# Mutations in a nanobody designed against a SnoaL-like polyketide cyclase

Target, a SnoaL-like polyketide cyclase from Actinomycetota: MSVEDNKRLVAHAVTEVINGGNLAAVEELYASEIAAAAREWVAPFRTAFPDVRMETVALVGEGDTVVGHFRCSGTHTGPWMGRPGTGRAFRDVPEVYWFTVRGGRSVDWWGLEDDDDRRRQLRAGGAPA

Starting nanobody, numbered sequentially rather than by an antibody scheme: EVQLQESGGGLVQAGGSLRLSCAASGRTRYLQAMGWFRQAPGKEREFVAEIVLILGNTYYADSVKGRFTISRDNAKNTVYLQMNSLKPEDTAVYYCAAGYTAGGVYAYWGQGTQVTVSS

Backbone model:
């Protein structure tokens, strides 16, 4: 598959799985060996933040690799940090993820998120101010 | 699939210390965070501490700041909770948690270990 095809796969997974909550699409977008991990990456996050929106800022591809820069937003309406929803929101928290794509499927990932930014916006670690 | 095993709970006098351990096994490659929660009888489970496994950032509930320290040994896929200056209010079952997304979302939970602080 071309680099452009790989980038389209990653963009499609963001749309369908993360933003759309279509966890069944994991079976076609991720290798079978990691499908359970991919669901468990996404499902708890969507339970806490059912309105999650992950916006793609940029995708860069080379060979089998796609690296994405994303901004993530959501509202804390479900369980998070062992607490019920507070109604507080976070906006534009940066994330960077590294995907390996083979045979039209993601076969591995690695990434980082700005946890300090999200926690600060949600006031995690204390009572709402 | 990740399995979490806590250890180190027990009975201790107020003012004392305990060290909890949580070992992760299975598909640990994708873990981004591990943490500790606690639940006292009749109360909701509450957050205690989290460590981001790659970057080492730590976060604490206000009620334990300055007394508890979370740390990690990535070679052993293990995190620790050092609990100092324990109070009767710290009495609870302590649960280890882990997730593939940092920032307080956890897919995996241990069975818990009892910590009892007597006055």
């Amino acid at each position: 598959m071309s680099v452009e095809d790989n980038k389209r796969l990653v963009a499609h997974a963001v749309t369908e799985v993360i933003n759309g909550g279509n966890l069944a699409a994991v079976e076609e977008l991720y290798a079978s060996e990691i499908a359970a991990a991919a669901r468990e990456w996404v499902a708890p996050f969507r339970t806490a933040f059912p309105d999650v929106r992950m916006e793609t800022v940029a995708l860069v591809g080379e060979g089998d690799t796609v690296v994405g820069h994303f901004r993530c937003s959501g509202t804390h309406t479900g369980p998070w940090m062992g607490r019920p929803g507070t109604g507080r929101a976070f906006r534009d928290v940066p994330e960077v993820y590294w995907f390996t794509v083979r045979g039209g499927r993601s076969v591995d990932w690695w990434g980082l998120e700005d946890d300090d930014d999200r926690r600060r916006q949600l006031r995690a670690g204390g009572a709402p101010a | 699939e990740v399995q979490l095993q806590e250890s180190g709970g027990g009975l201790v006098q107020a003012g004392g210390s305990l060290r909890l351990s949580c070992a992760a096994s299975g598909r640990t490659r994708y873990l981004q965070a591990m943490g500790w929660f606690r639940q006292a009888p009749g109360k909701e489970r509450e957050f205690v501490a989290e460590i981001v496994l790659i970057l080492g950032n730590t976060y604490y509930a206000d009620s334990v700041k300055g007394r508890f320290t979370i740390s990690r040994d990535n070679a052993k896929n293990t995190v620790y909770l050092q609990m100092n200056s324990l109070k009767p209010e710290d009495t609870a079952v302590y649960y280890c948690a882990a997730g593939y997304t940092a920032g307080g979302v956890y897919a995996y939970w241990g069975q818990g270990t009892q910590v009892t602080v007597s006055s």

All structures and changes in binding described here were predicted by computation, not observed in experiments.

(1) Y59L in CDR2 and Y100F in CDR3 together lowered predicted affinity relative to the starting design, the first parent. Y59 had hydrogen-bonded to target D116 and rested against D116 and R119, whereas leucine reached only R119. F100 kept the tyrosine's contacts with target A37, E40 and W41. The lost hydrogen bond was a plausible cause, though the mutations were not separated.

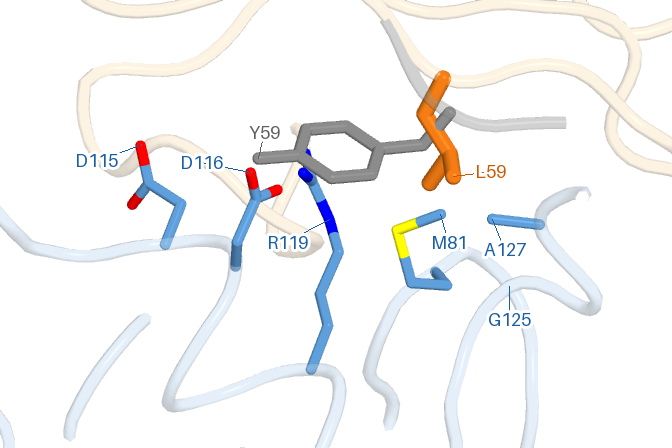
Y59L near target D115, D116 and R119, with the old side chain in gray, the new one in orange and target residues in blue. In every panel, a dashed line is a polar contact in that particular model; the text counts only contacts that most of the models share.

(2) N57S in CDR2 left predicted affinity essentially unchanged, and the parent was kept. The shorter serine gave up the hydrogen bond to target D116, and binder V52 lost contact with target D115. Neither interaction appeared essential.

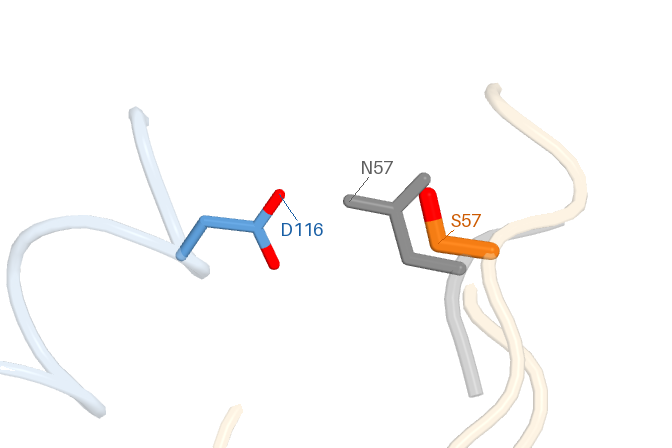
N57S beside target D116.

(3) Y100R was predicted to destabilize the complex greatly. Arginine left the tyrosine's site at target A37, E40 and W41, forming a salt bridge with D108 and hydrogen bonds to the backbone of W109 and G111. Binder Y30, V52 and T101 each lost packing, although T101 gained contact with target W41. The new polar bonds apparently could not repay the disturbed fit.

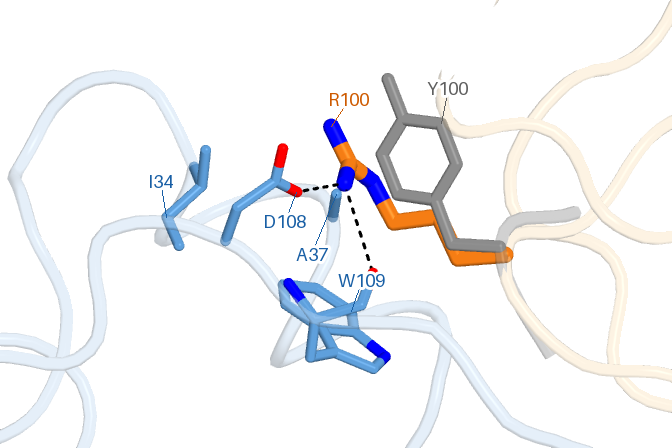
Y100R near target A37, D108 and W109, with the parent superimposed on the variant's pose.

(4) The combination of Y30V in CDR1 and Y108F in CDR3 was computed to be unfavorable. Y30 had lain against target A37 and W109 and hydrogen-bonded to D108, while binder Y108 had hydrogen-bonded to target E40. Both replacements lacked the hydroxyl and only grazed the target. Binder R27 shifted from the backbone of target E33 to I34 and D108, evidently without making up the loss.

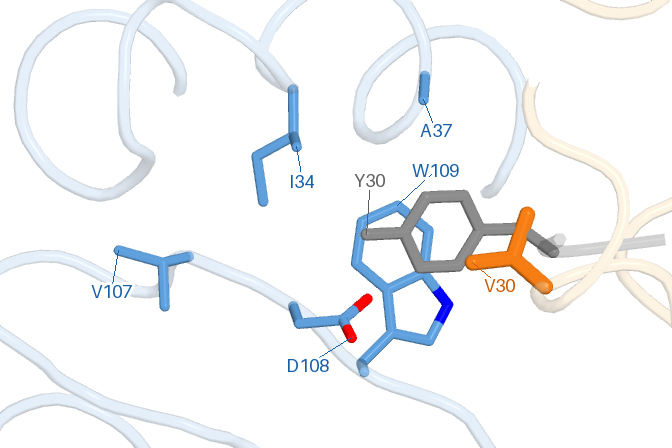
Y30V near target A37, D108 and W109.

(5) With Y59T alone, predicted affinity fell. Like leucine earlier, threonine touched target R119 but lost D116, and binder V52 also slipped from target D115. Threonine's hydroxyl sits close to the backbone, suggesting that the position needed tyrosine's reach as well as its hydrogen-bond donor.

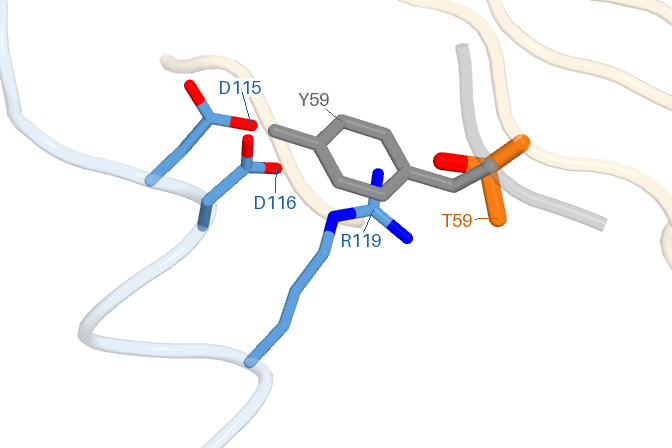
Y59T near target D115, D116 and R119.

(6) Y100V was expected to enhance affinity, and this variant became the parent. Valine gave up target A37 but stayed against E40 and W41, and the adjacent binder T101 gained packing against W41. A compact nonpolar side chain may have let the loop settle more closely on the tryptophan.

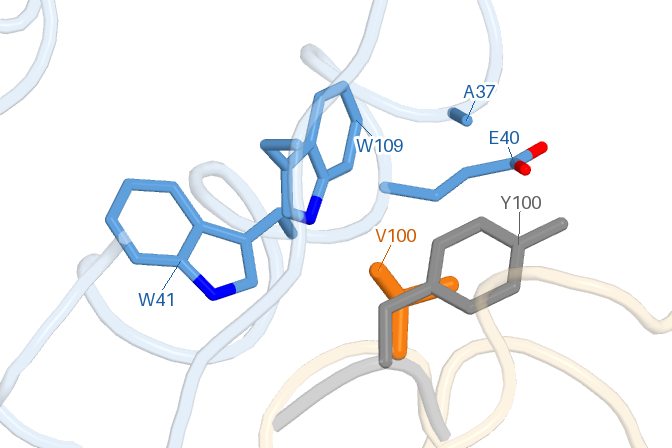
Y100V near target A37, E40 and W41.

(7) R29P in CDR1 with Y106N in CDR3 caused a large fall in predicted affinity. In the parent, R29 formed a salt bridge with target D108, and Y106 only brushed target P44 and M81. The variant could not be placed reliably on the target, so its contacts offered no explanation. Proline removes the charge and restricts the backbone, but either mutation could have been responsible.

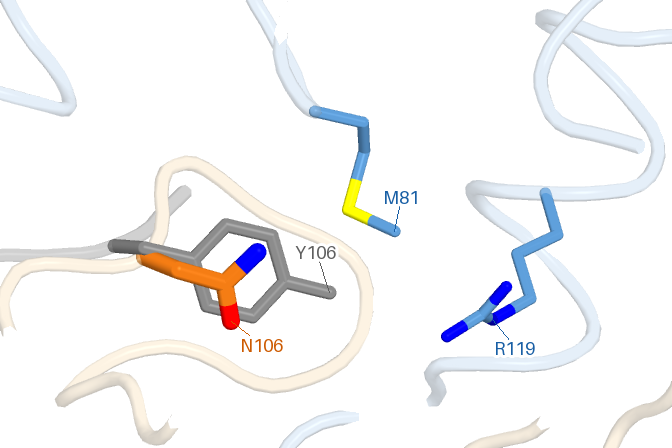
Y106N near target M81 and R119.

(8) The CDR2 pair L55E and Y59M was computed to be strongly unfavorable. Glutamate kept little of the nonpolar contact between L55 and target L112. Methionine retained target R119 but lost D115 and the hydrogen bond to D116, and binder Q32 lost its bond to target Y97. Placing a charge beside a leucine probably compounded the cost of removing the tyrosine.

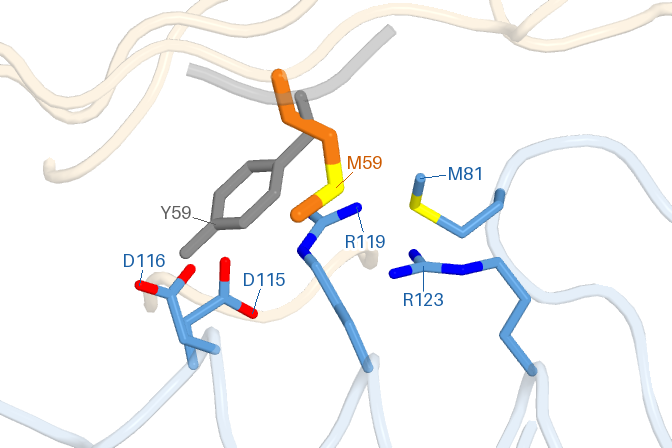
Y59M near target D115, D116 and R119.

(9) G103E and G104W in CDR3 were together expected to reduce affinity. The glycines had bonded through their backbones to target W80, D115 and M81. E103 instead formed salt bridges with target R119 and R123, while W104 lay against H76, W80 and L122 and bonded through its backbone to W80. However, binder F37, F47 and A107 lost contact with target G82, M81 and E40, respectively. The added bulk seemed to displace the surrounding interface.

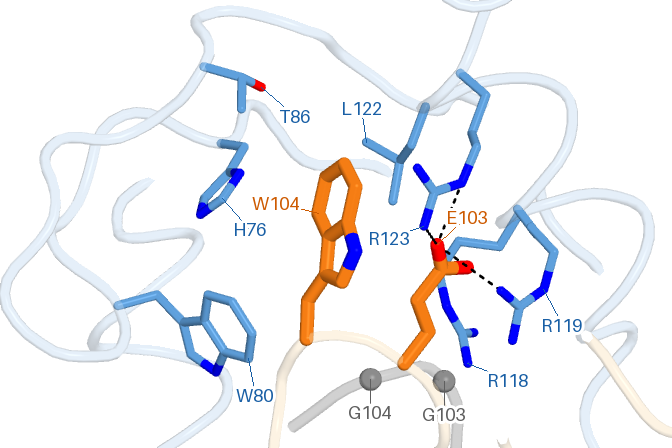
G103E and G104W near target H76, W80, R119, L122 and R123.

(10) R29K with G103A was predicted to be about neutral, and the parent stayed. Lysine preserved the salt bridge to target D108. Alanine kept the backbone bond to target W80 and gained packing against F45 and R118, while its bond to D115 and that of binder Q32 to target Y97 disappeared. These conservative changes appeared to be tolerated.

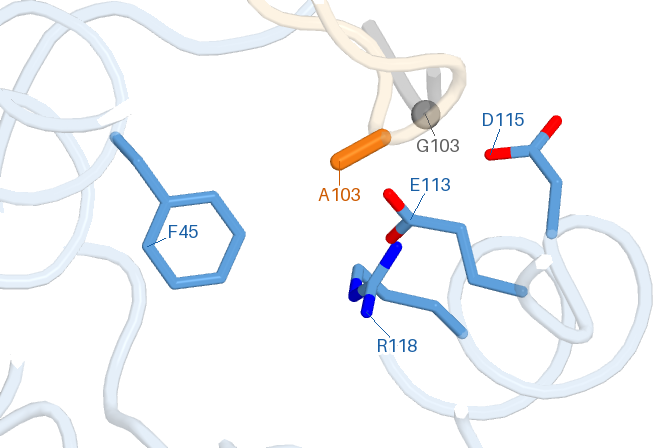
G103A near target F45, D115 and R118.

(11) Predicted affinity rose with Q32H in CDR1 and V52L in CDR2, and both were carried into the new parent. Histidine lost the glutamine's hydrogen bond to target Y97 and found no stable partner. The longer leucine rested against target D115, which valine had hardly reached in the parent. Better filling of that space was a possible explanation, but neither mutation was tested alone.

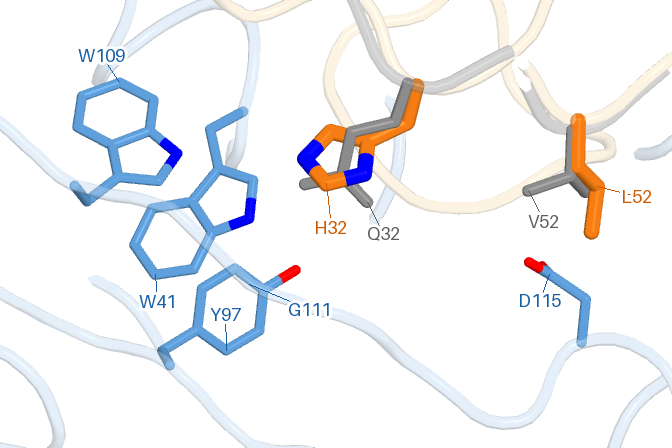
Q32H and V52L near target Y97 and D115.

(12) Y30R was predicted to destabilize the complex. Arginine replaced the hydrogen bond to target D108 with a salt bridge and still touched W109, but it lost the ring's contacts with I34 and A37. Binder T101 also lost target F45. Charge pairing seemed a poor substitute for covering this nonpolar patch.

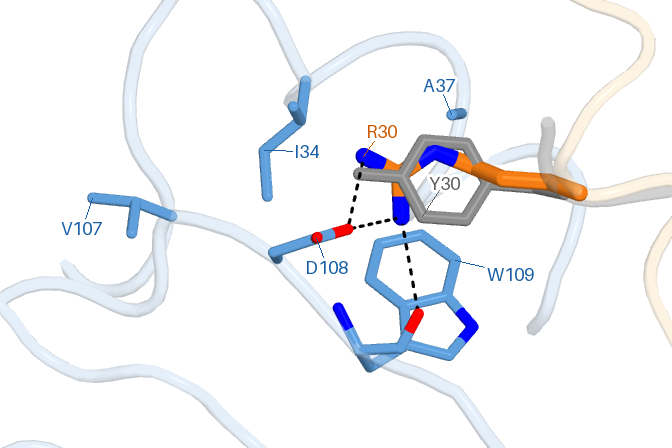
Y30R near target I34, A37, D108 and W109.

(13) For I54R in CDR2, computed affinity held about level, and the mutation was not adopted. Isoleucine had lain against target W110 and L112. Arginine kept L112 and exchanged the W110 contact for a hydrogen bond to the backbone of G111, apparently an even trade.

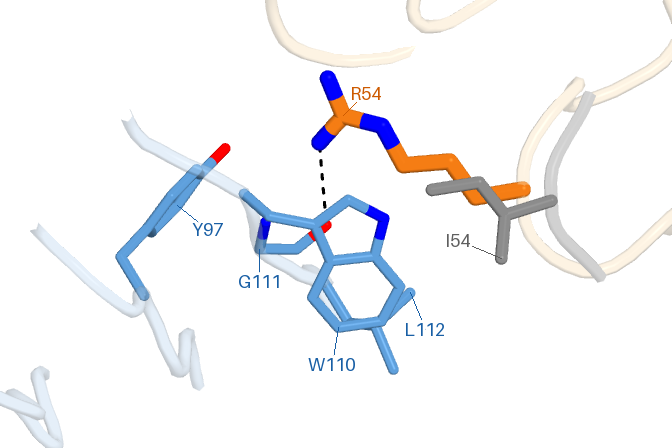
I54R near target W110, G111 and L112.

(14) N57D with G104L was expected to reduce affinity sharply. Aspartate turned a hydrogen bond with target D116 into a close approach of like charges, and binder Y59 lost its packing there. L104 shifted its backbone bond from target M81 to W80, and the framework contacts rearranged, with binder F47 losing M81 and F37 moving from G82 to W80. Repulsion and crowding may both have contributed.

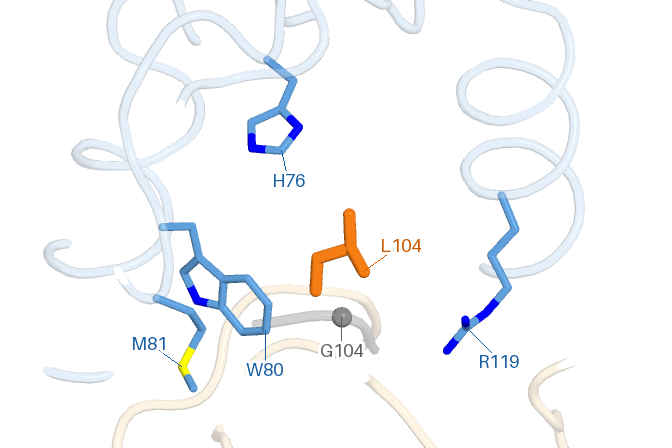
G104L near target W80 and M81.

(15) L52P and L55I were jointly computed to be unfavorable. Isoleucine maintained contact with target L112, but proline lost D115, and binder Y59 lost packing against target D116. Binder E50 and E1 also came near the like charges of target D115 and E40, respectively. Proline may have distorted CDR2, although its effect was not isolated.

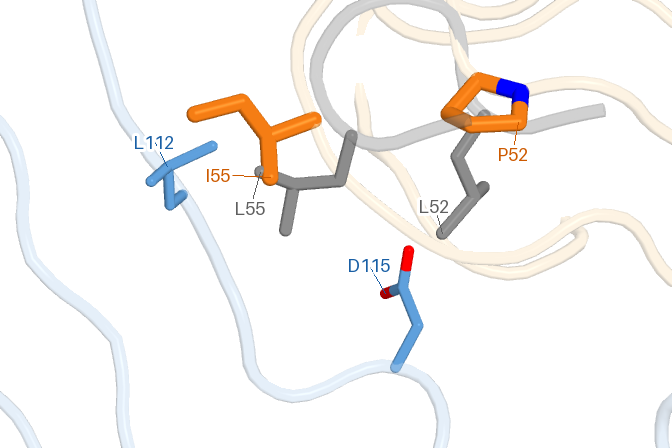
L52P and L55I near target L112 and D115.

(16) I54S with A102G made no appreciable difference to predicted affinity, so the parent remained. Serine kept only slight contact with target W110 and L112. In CDR3, glycine formed a backbone hydrogen bond to target E113, which alanine had merely skimmed along with D115 and R118. Either the changes offset one another or neither mattered much.

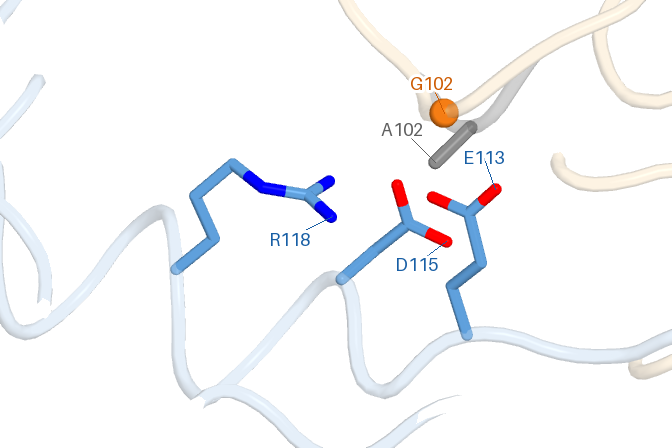
A102G near target E113, D115 and R118.

(17) A33S in CDR1 and T101S in CDR3 were together predicted to stabilize the complex, and both were kept. Position 33 had no lasting target contact before or after. S101, like threonine, hydrogen-bonded to the backbone of target W41 and nestled against W41 and F45. These unchanged contacts did not explain the gain.

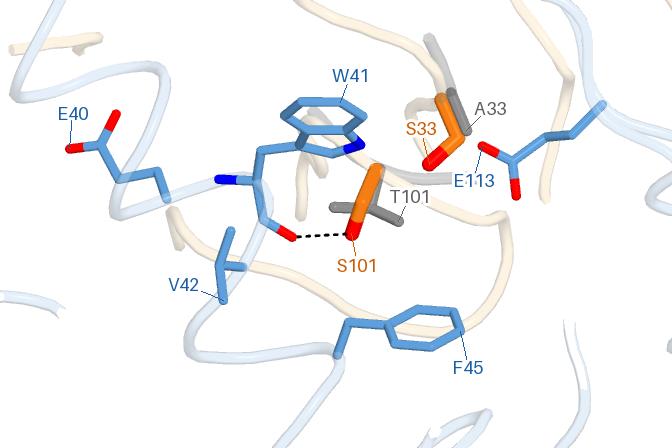
A33S and T101S, shown with target W41 and F45.

The best design carried Q32H, A33S, V52L, Y100V and T101S. Its predicted affinity was far above that of the starting design, and its interface was modelled with confidence, now including a hydrogen bond from binder H32 to target D115.

Final nanobody: EVQLQESGGGLVQAGGSLRLSCAASGRTRYLHSMGWFRQAPGKEREFVAEILLILGNTYYADSVKGRFTISRDNAKNTVYLQMNSLKPEDTAVYYCAAGVSAGGVYAYWGQGTQVTVSS

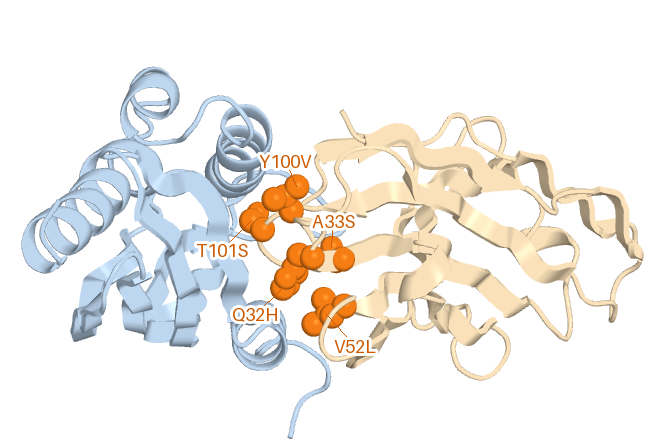
The final complex, with the target in pale blue, the binder in pale orange and the mutated side chains as orange spheres.

Against this target, the predictions favored compact residues in CDR3: valine at 100 against target E40 and W41, and a small hydroxyl-bearing residue at 101 against W41 and F45. Glycines at 103 and 104 made backbone bonds around target W80 and M81, with alanine tolerated at 103, while binder F37 and F47 covered M81.

They also favored tyrosines that combined packing with a hydrogen bond to a target carboxylate: Y30 to D108, Y59 to D116 and, on less direct evidence, Y108 to E40. The preferred designs retained a positive residue at 29 for target D108, glutamate at 50 for R119, and leucines at 52 and 55 for D115 and L112. Position 54 was permissive, and 57 accepted serine.

The predictions argued against arginine at 30 or 100 and against replacing Y59. Judging from paired mutations only, they also disfavored acidic residues at 55 or 57, bulk at 103 and 104, and proline at 29 or 52. New salt bridges brought no predicted benefit when they came at the expense of existing packing.